Mutating an antibody Fv against a spermidine/putrescine-binding protein

The target is the spermidine/putrescine-binding protein of Pigmentiphaga litoralis, possibly a single domain of it.

Target sequence: MSYTVTLQDFPDIPANVREQAERRYAKTLERAMGGVDEIGPALKAWMTAEDSSEGDLSDHEKALAVRWQKAAARAQQEGFNGLGEAQEAYFEVRLARH

Starting Fv, with heavy (HC) and light (LC) chains each numbered sequentially: VH: QVQLQESGPGLVKPSETLSLTCTVSGGSISGIKLFWGWIRQPPGKGLEWIGSISYFELPNYNPSLKSRVTISVDTSKNQFSLKMNSMTAADTAVYYCAREVLKLFGDSFGNLSYYIDYWGQGTLVTVSS VL: QSALTQPPSVSGAPGQRVAISCTGSSAKYRLRPLIHWYQQLPRTAPKLLIYGNDKRPSGVPDRFSGSQSGTSASLVITGLQPEDEADYFCQSSPFIGSPSVFGTGTKVTVL

Modelled complex:
């Protein structure tokens, strides 16, 4: 499974600066998740956690969902590091479908 | 039915710290997709989001207030709280606690958004000597 | 200051249709397609009215509807009733770790 990271809604950002920010985001996310292979399962666990206060998630699935949310927040901070006006912009993560 | 109730002093002196607590009943604070937020409204004016926190202590703050705001959670008491330092008359407002829900709208993870499905009743905080 | 602009007021007679716009105010702020709306009756807390642009939670009448196009979102009230007299706020809250922003608010008056 592959994924892409794109920086959205940052007007007038130079392409090389955008690409560097996207790489920082992706690398931070992968490191915080413990590898590229963890991202897909974590997102799946998070998606199945509808109304999660009483969900039927296993302890492993809960841990993956929590880990992904923390990893995404950290990755957002690192991706925006040094960009100034980026707080209204966001990084989109898109999984490849089979 | 989930209910949220603010508690804390209604009067704060200038330069002092506001401390408010929100008690959650009828549901658990420990929801994976839930964030616990604070919003304020000066009398006769609009809504200003202050910040939020998850039960696993991932916070998010309004950048204009971040330097003087701390939000915390106590899962054993099913409560979360707001501390705001250096209060001035401009901080006089009704303070609401809220439950925020993170939801995926569509099939792209760029389409994640928070909405507030439950609000507290609000508590007026007046800053006056 | 909020980056989401709403008209300060709109009005209509009972039974009429009113629309409230919610517009991003600068290039720094964009209007995400994921706009939420809240109704605040006089001297009460706000309540959720519409989420995800066009979704109504249980208990909200179908005379309330929402839409989003381009840099603007809209809340529409059809069959306006006296109890709809309230303040209405849009909200953009577009990602984990991103700040939430409320619109400037619109007072709806029923004539």
């Amino acid at each position: 499974m592959s994924y892409t990271v794109t920086l959205q809604d940052f007007p007038d950002i130079p392409a090389n600066v955008r690409e560097q920010a996207e790489r920082r985001y992706a690398k931070t996310l992968e490191r915080a998740m413990g590898g590229v292979d963890e991202i897909g399962p974590a997102l799946k666990a998070w998606m199945t956690a509808e109304d999660s206060s009483e969900g039927d998630l296993s302890d492993h699935e809960k841990a993956l969902a929590v880990r992904w949310q923390k990893a995404a927040a950290r990755a957002q901070q690192e991706g925006f590091n040094g960009l100034g006006e980026a707080q209204e912009a966001y990084f989109e993560v898109r999984l490849a479908r089979h | 039915q989930v209910q949220l109730q603010e508690s804390g002093p209604g009067l704060v002196k200038p330069s002092e710290t506001l401390s408010l607590t929100c008690t959650v009943s009828g549901g658990s604070i420990s929801g994976i997709k839930l964030f616990w937020g604070w919003i304020r409204q000066p009398p006769g004016k609009g809504l200003e989001w202050i910040g939020s926190i998850s039960y696993f202590e991932l916070p998010n703050y309004n950048p204009s207030l971040k330097s003087r705001v701390t939000i915390s959670v106590d899962t054993s008491k099913n409560q979360f709280s707001l501390k705001m330092n250096s209060m001035t008359a401009a901080d006089t407002a009704v303070y609401y606690c809220a439950r925020e829900v993170l939801k995926l709208f569509g099939d792209s993870f760029g389409n994640l958004s928070y909405y507030i499905d439950y609000w507290g009743q609000g508590t007026l905080v007046t800053v006056s000597s | 200051q909020s980056a989401l602009t709403q008209p300060p007021s709109v009005s209509g007679a009972p039974g009429q249709r009113v629309a409230i716009s919610c517009t991003g105010s600068s290039a720094k702020y964009r209007l995400r397609p994921l706009i939420h709306w809240y109704q605040q009756l006089p001297r009460t807390a706000p309540k959720l009215l519409i989420y995800g642009n066009d979704k109504r939670p249980s208990g909200v009448p179908d005379r309330f509807s929402g839409s989003q196009s381009g840099t603007s979102a809209s809340l529409v009230i059809t069959g306006l009733q006296p109890e709809d007299e309230a303040d209405y706020f849009c909200q953009s809250s577009p990602f984990i770790g991103s700040p939430s922003v409320f619109g400037t608010g619109t007072k709806v008056t029923v004539l």

Nothing here is measured; every structure and outcome is a prediction.

Problem: Does the Fv bind the target better with HC S28L+F35I?

Solution: No, predicted binding is about the same. Both sites lie in CDR-H1. HC position 28 makes no lasting contact with either side chain, and isoleucine gives up only HC Phe35's faint touch on target Gln69. The starting design remains the parent, against which the next mutant is judged.

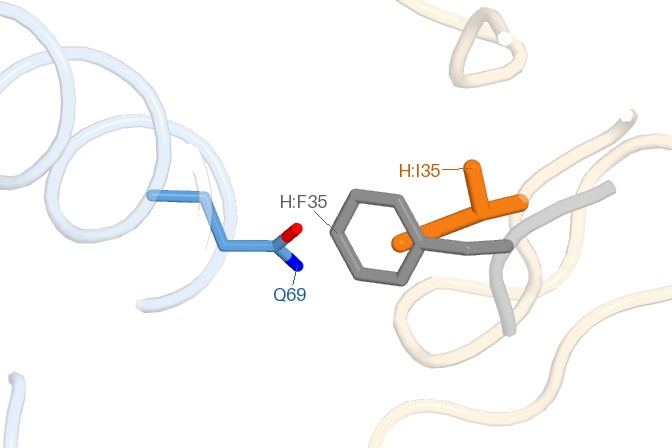
HC F35I beside target Gln69, with the old side chain gray, the new one orange and target residues blue. Dashes in these pictures mark polar contacts in a single prediction; a bond that most other predictions lack is treated as absent in the text.

Problem: Describe the change in predicted affinity resulting from HC F56Y+N60S.

Solution: Predicted affinity holds steady, and the parent stays. In CDR-H2, HC Phe56 rests against target Val66, Gln69 and Lys70. Tyrosine keeps the Val66 and Lys70 packing and hydrogen-bonds to Gln69, while HC position 60 stays off the target. HC Lys33 loses a hydrogen bond to the backbone of target Trp46, perhaps offsetting the new one.

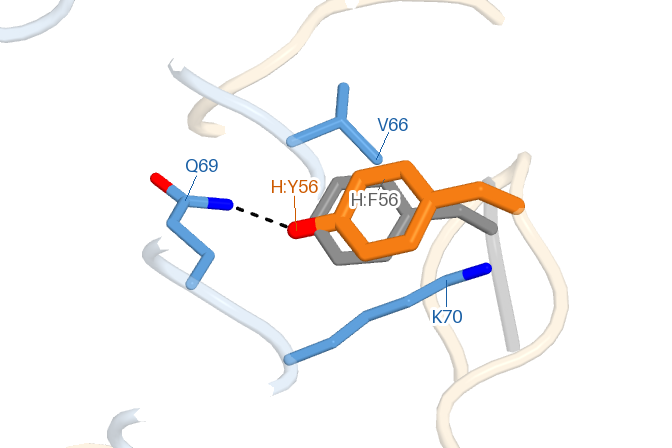
HC F56Y with target Val66, Gln69 and Lys70.

Problem: Does HC F35Y+F109V weaken the interaction with the target?

Solution: No, the modelled interaction tightens. The hydroxyl of HC Tyr35 turns a glancing contact with target Gln69 into a hydrogen bond. In CDR-H3, the smaller HC Val109 keeps target Leu43 and trades Met47 and Trp68 for Val93, and the pose shifts. Either mutation could be responsible, and both pass into the new parent.

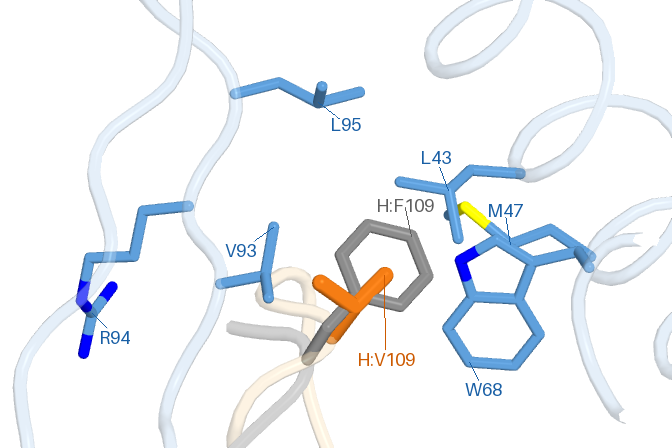
HC F109V with target Leu43, Met47, Trp68 and Val93.

Problem: Should the HC K33Y + LC Y29Q mutant bind worse than the parent?

Solution: No, it is expected to bind about as well. HC Tyr33 lacks the lysine's hydrogen bond to the target Trp46 backbone, but packs against Trp46, Ser52 and Leu57 in a shifted pose. In CDR-L1, LC Gln29 hydrogen-bonds to target Glu88, which the tyrosine only brushes. Gains and losses seem to balance, and neither mutation is kept.

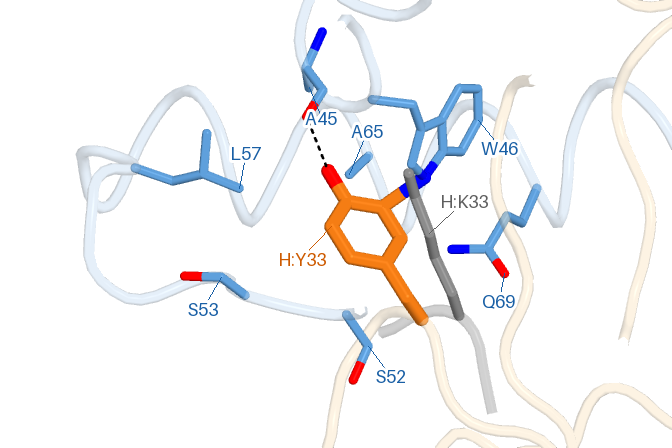
HC K33Y with target Trp46, Ser52 and Leu57.

Problem: Does the Fv bind better with HC I32M+Y35F?

Solution: No, predicted binding is worse. In CDR-H1, HC Met32 touches more of the target than isoleucine does, adding Ala49, Ala65 and Val66, but loses a backbone hydrogen bond to Glu54. HC Phe35 has no hydroxyl to offer target Gln69. The extra packing may not repay the lost hydrogen bonds, so the parent stands.

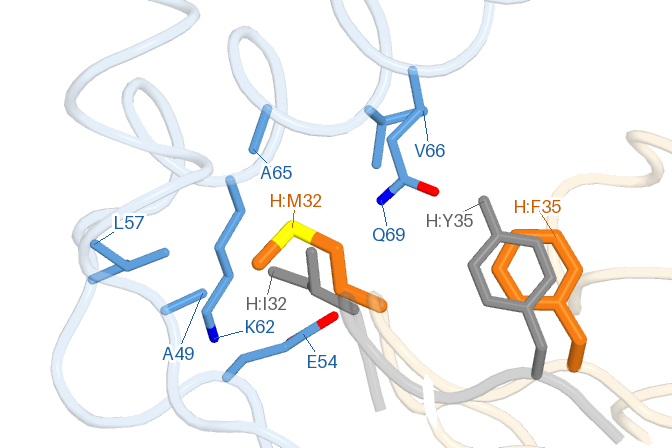
HC I32M+Y35F with target Ala49, Glu54, Lys62, Ala65, Val66 and Gln69.

Problem: How does predicted affinity change with LC Y29F+I96V?

Solution: Predicted affinity falls, and the pair is dropped. In CDR-L3, LC Ile96 lies along a target helix, covering Trp68, Gln69, Ala72 and Ala73. As the pose shifts, the shorter valine ends up at Ala73, Gln76 and Gln77, probably a poorer nonpolar seat. LC position 29 stays marginal with either ring.

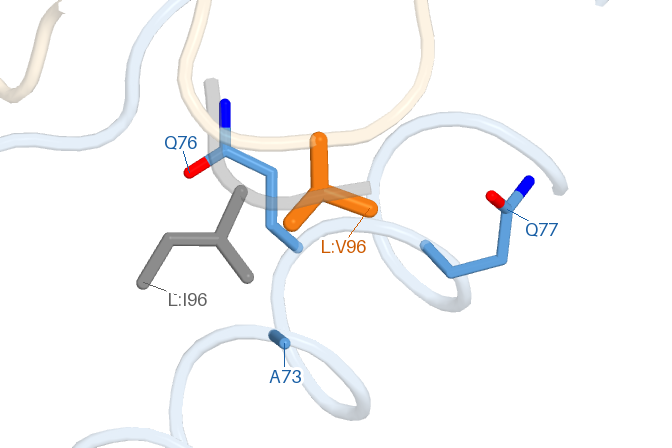
LC I96V with target Ala73, Gln76 and Gln77, the parent overlaid on the new pose.

Problem: Does HC Y55V + LC R30Y weaken the interaction?

Solution: Yes, it greatly weakens the predicted interaction and is discarded. LC Arg30, in CDR-L1, forms a salt bridge with target Asp9; neutral tyrosine cannot, and loses contact. HC Tyr55 only grazes target Val66, yet in this mutant the pose moves and neighbouring HC Phe56 leaves target Gln69 and Lys70. The tyrosine may help brace CDR-H2.

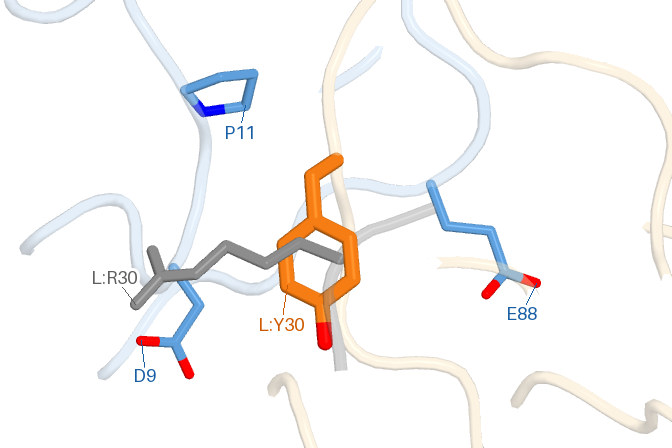
LC R30Y with target Asp9, Pro11 and Glu88.

Problem: Would the LC Y29W+F95I mutant be expected to bind worse than the parent?

Solution: Yes, it is predicted to bind worse and is not kept. LC Trp29 gains packing against target Glu88. In CDR-L3, LC Ile95 retains target Gln76 and Tyr90 but loses Phe91, suggesting that the broad phenylalanine ring fills this aromatic patch better. The salt bridge from LC Arg30 to target Asp9 also disappears.

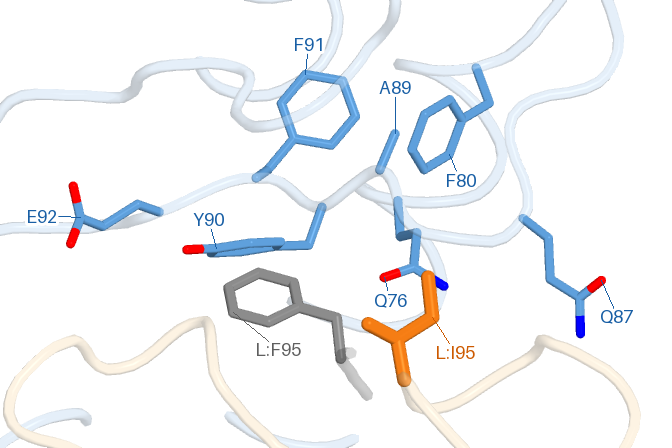
LC F95I with target Gln76, Tyr90 and Phe91.

Problem: Does the Fv bind the target better with HC K33W+F56Q?

Solution: No, computed binding is far worse, and the parent is retained. HC Trp33 leaves target Trp46 for Ala49, Glu50 and Glu54, putting a bulky neutral ring beside acidic residues. HC Gln56 holds only target Val66, losing Gln69 and Lys70, and the pose shifts. Since the mutant with HC Tyr56 fares like its parent, a ring may matter there.

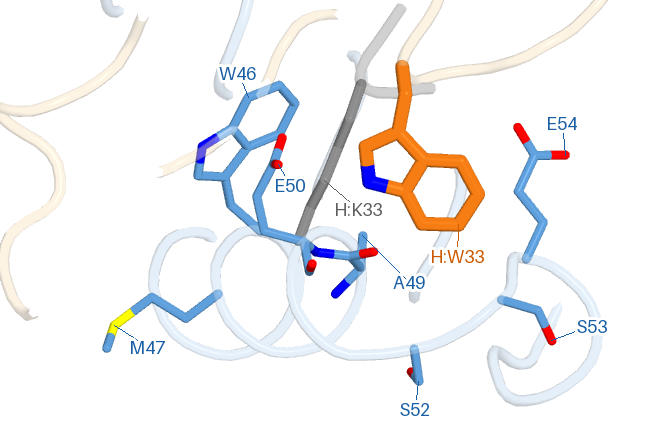
HC K33W with target Trp46, Ala49, Glu50 and Glu54.

Problem: Describe the effect of LC G97I+S98M on predicted affinity.

Solution: Predicted affinity drops, so neither is carried forward. LC Ile97 reaches target Gln76 and Phe80, where glycine merely skims Ala73. LC Met98 exchanges the serine's hydrogen bond to target Gln76 for packing against Gln87 and Glu88. The pose moves and LC Phe95 leaves target Tyr90, so the added bulk may unseat CDR-L3.

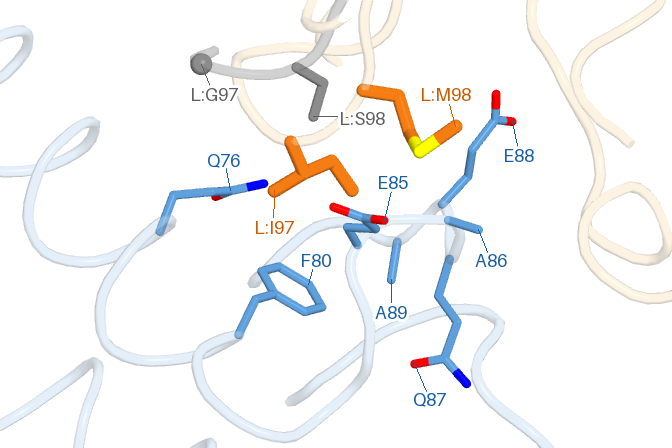
LC G97I+S98M with target Gln76, Phe80, Gln87 and Glu88, the parent overlaid on the new pose.

Problem: Is the interaction weakened by HC I32K+G110V?

Solution: Yes, severely in the prediction, and the mutant is set aside. It cannot be placed reliably on the target, so explanations are tentative. In the parent, HC Ile32 packs against target Glu54 and Lys62, and a lysine there might be repelled by Lys62. HC Gly110, in CDR-H3, pairs its backbone with target Val93, an approach that branched valine could obstruct.

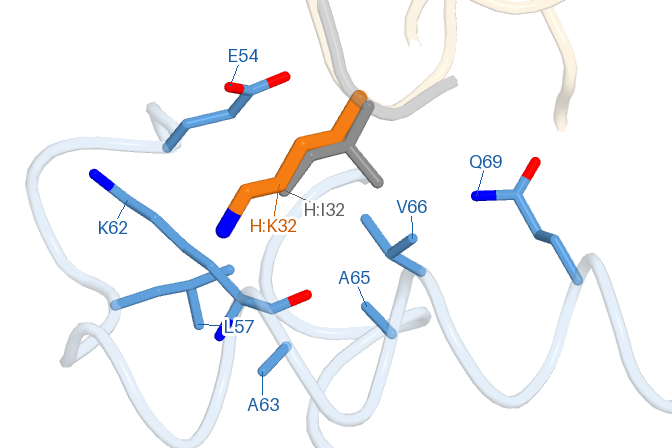
HC I32K with target Glu54, Lys62 and Gln69, the mutant overlaid on the parent's pose.

Problem: Should the LC Y29V+S92A mutant bind worse than the parent?

Solution: Yes, worse binding is expected, and the parent stays. LC position 29 hardly meets target Glu88 as either tyrosine or valine, and LC position 92, in CDR-L3, has no persistent contact before or after. HC Leu102 slips off target Gln69 while HC Ser108 engages target Glu92. The contacts do not clearly explain the decline.

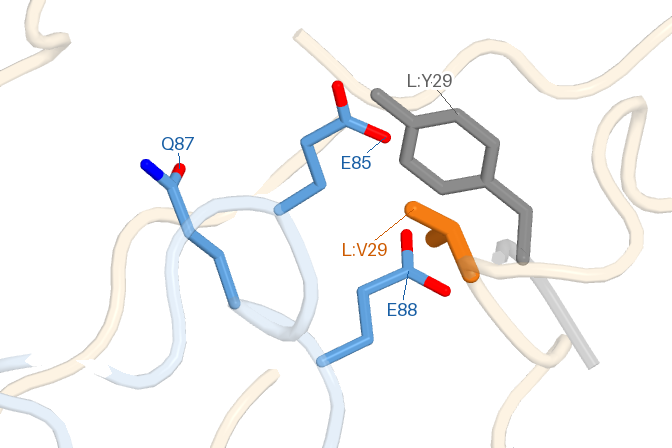
LC Y29V with target Glu85, Gln87 and Glu88.

Problem: Does the Fv bind better with HC S30Q + LC R30A?

Solution: No, modelled binding is worse, and both are dropped. HC position 30, in CDR-H1, stays at the fringe of target Glu54. LC Ala30 is too short and uncharged to keep the arginine's packing and salt bridge with target Asp9. That loss plausibly contributes, as both mutants replacing this arginine do poorly, although each carries a second mutation.

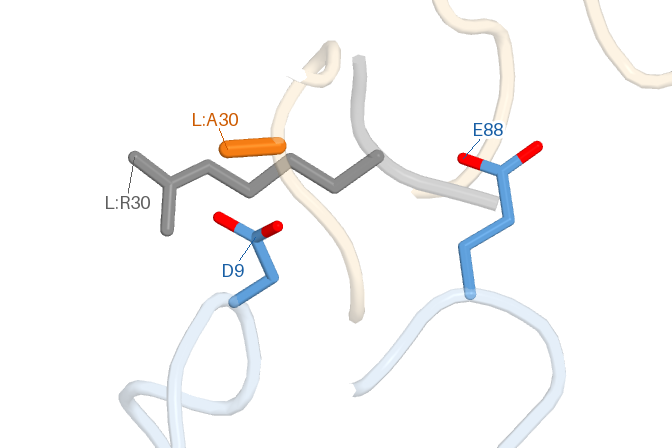
LC R30A with target Asp9 and Glu88.

Problem: What happens to predicted affinity with HC Y55R + LC Y29F?

Solution: Predicted affinity falls sharply, leaving the parent in place. HC Arg55 gains a salt bridge with target Glu54, but the pose shifts and HC Leu58 comes away from target Gln69 and Ala73. LC Phe29, like the tyrosine, scarcely touches target Glu88. This again suggests a supporting role for HC Tyr55 that a new charge pair cannot replace.

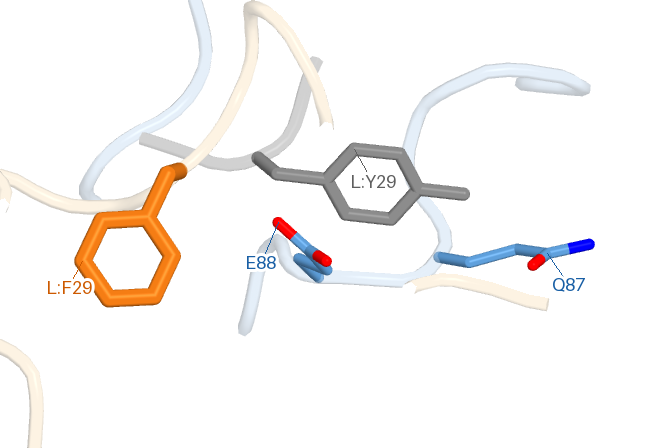
LC Y29F with target Gln87 and Glu88.

Problem: Does HC Y114K + LC P94K weaken the interaction?

Solution: No, the predicted interaction strengthens, and this mutant becomes the parent. In CDR-L3, LC Pro94 only brushes target Glu88 and Tyr90, whereas lysine packs against Glu88, where a positive charge should be welcome. HC position 114, in CDR-H3, stays clear of the target, so any effect is probably indirect. The gain comes despite LC Arg30 losing its salt bridge to target Asp9.

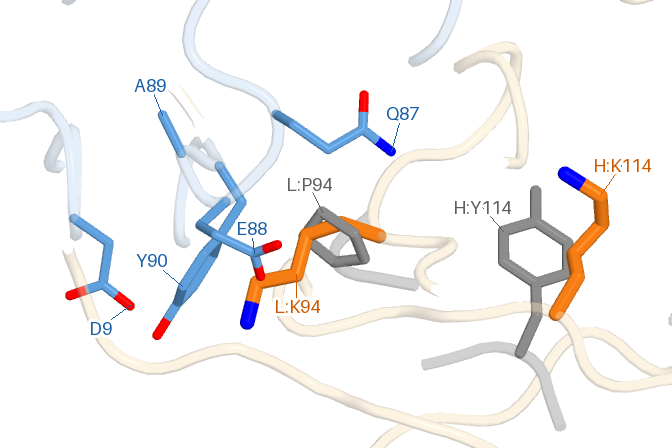
LC P94K + HC Y114K with target Asp9, Glu88 and Tyr90.

Problem: Should the HC G31R+V109F mutant bind worse than the parent?

Solution: No, it is predicted to bind better, and both mutations are kept. In CDR-H1, HC Gly31 hardly reaches target Glu54, while arginine forms salt bridges with Asp51 and Glu54 and hydrogen-bonds to the Asp51 backbone. The restored HC Phe109 leaves target Leu43 and Met47 to pack against Trp46, Trp68, Tyr90, Glu92 and Val93. Charge pairing and aromatic packing could both contribute.

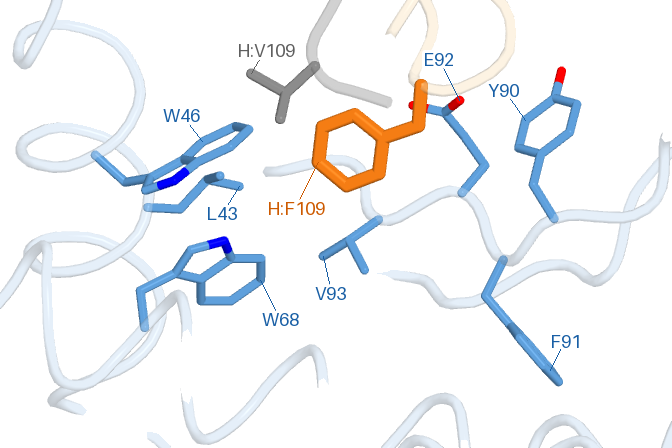
HC V109F with target Trp46, Trp68, Tyr90, Glu92 and Val93, the parent overlaid on the new pose.

The best design overall carries HC G31R+F35Y+Y114K and LC P94K. It is predicted to bind far better than the starting Fv, with a confidently modelled interface.

Final sequence: VH: QVQLQESGPGLVKPSETLSLTCTVSGGSISRIKLYWGWIRQPPGKGLEWIGSISYFELPNYNPSLKSRVTISVDTSKNQFSLKMNSMTAADTAVYYCAREVLKLFGDSFGNLSKYIDYWGQGTLVTVSS VL: QSALTQPPSVSGAPGQRVAISCTGSSAKYRLRPLIHWYQQLPRTAPKLLIYGNDKRPSGVPDRFSGSQSGTSASLVITGLQPEDEADYFCQSSKFIGSPSVFGTGTKVTVL

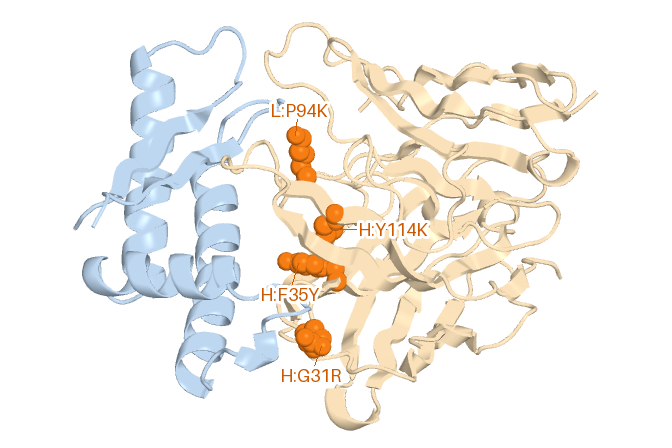
The final complex, with the target pale blue, the Fv pale orange and side chains that differ from the start as orange spheres.

The predictions favor positive side chains facing the target's acidic loops and nearby Glu54: HC Arg31 at Asp51 and Glu54, HC Lys33 at Glu50, and LC Lys94 at Glu88. They also favor a hydrogen-bonding group for target Gln69, supplied by HC Tyr35.

Along the target's helices, the favored partners are nonpolar: HC Ile32 at Ala49, Ala65 and Val66, a ring at HC position 56 over Val66 and Lys70, HC Leu58 and LC Ile96 at Ala73, and LC Phe95 at Ala72. HC Phe109 spans target Trp46, Trp68 and the strand from Tyr90 to Val93, though valine is tolerated there.

The predictions discourage replacing HC Ile32, Tyr55 or Gly110, shrinking LC Phe95 or Ile96, enlarging LC Gly97 and Ser98, and removing LC Arg30. Because every mutant carries a pair of mutations, these single-position preferences remain inferences.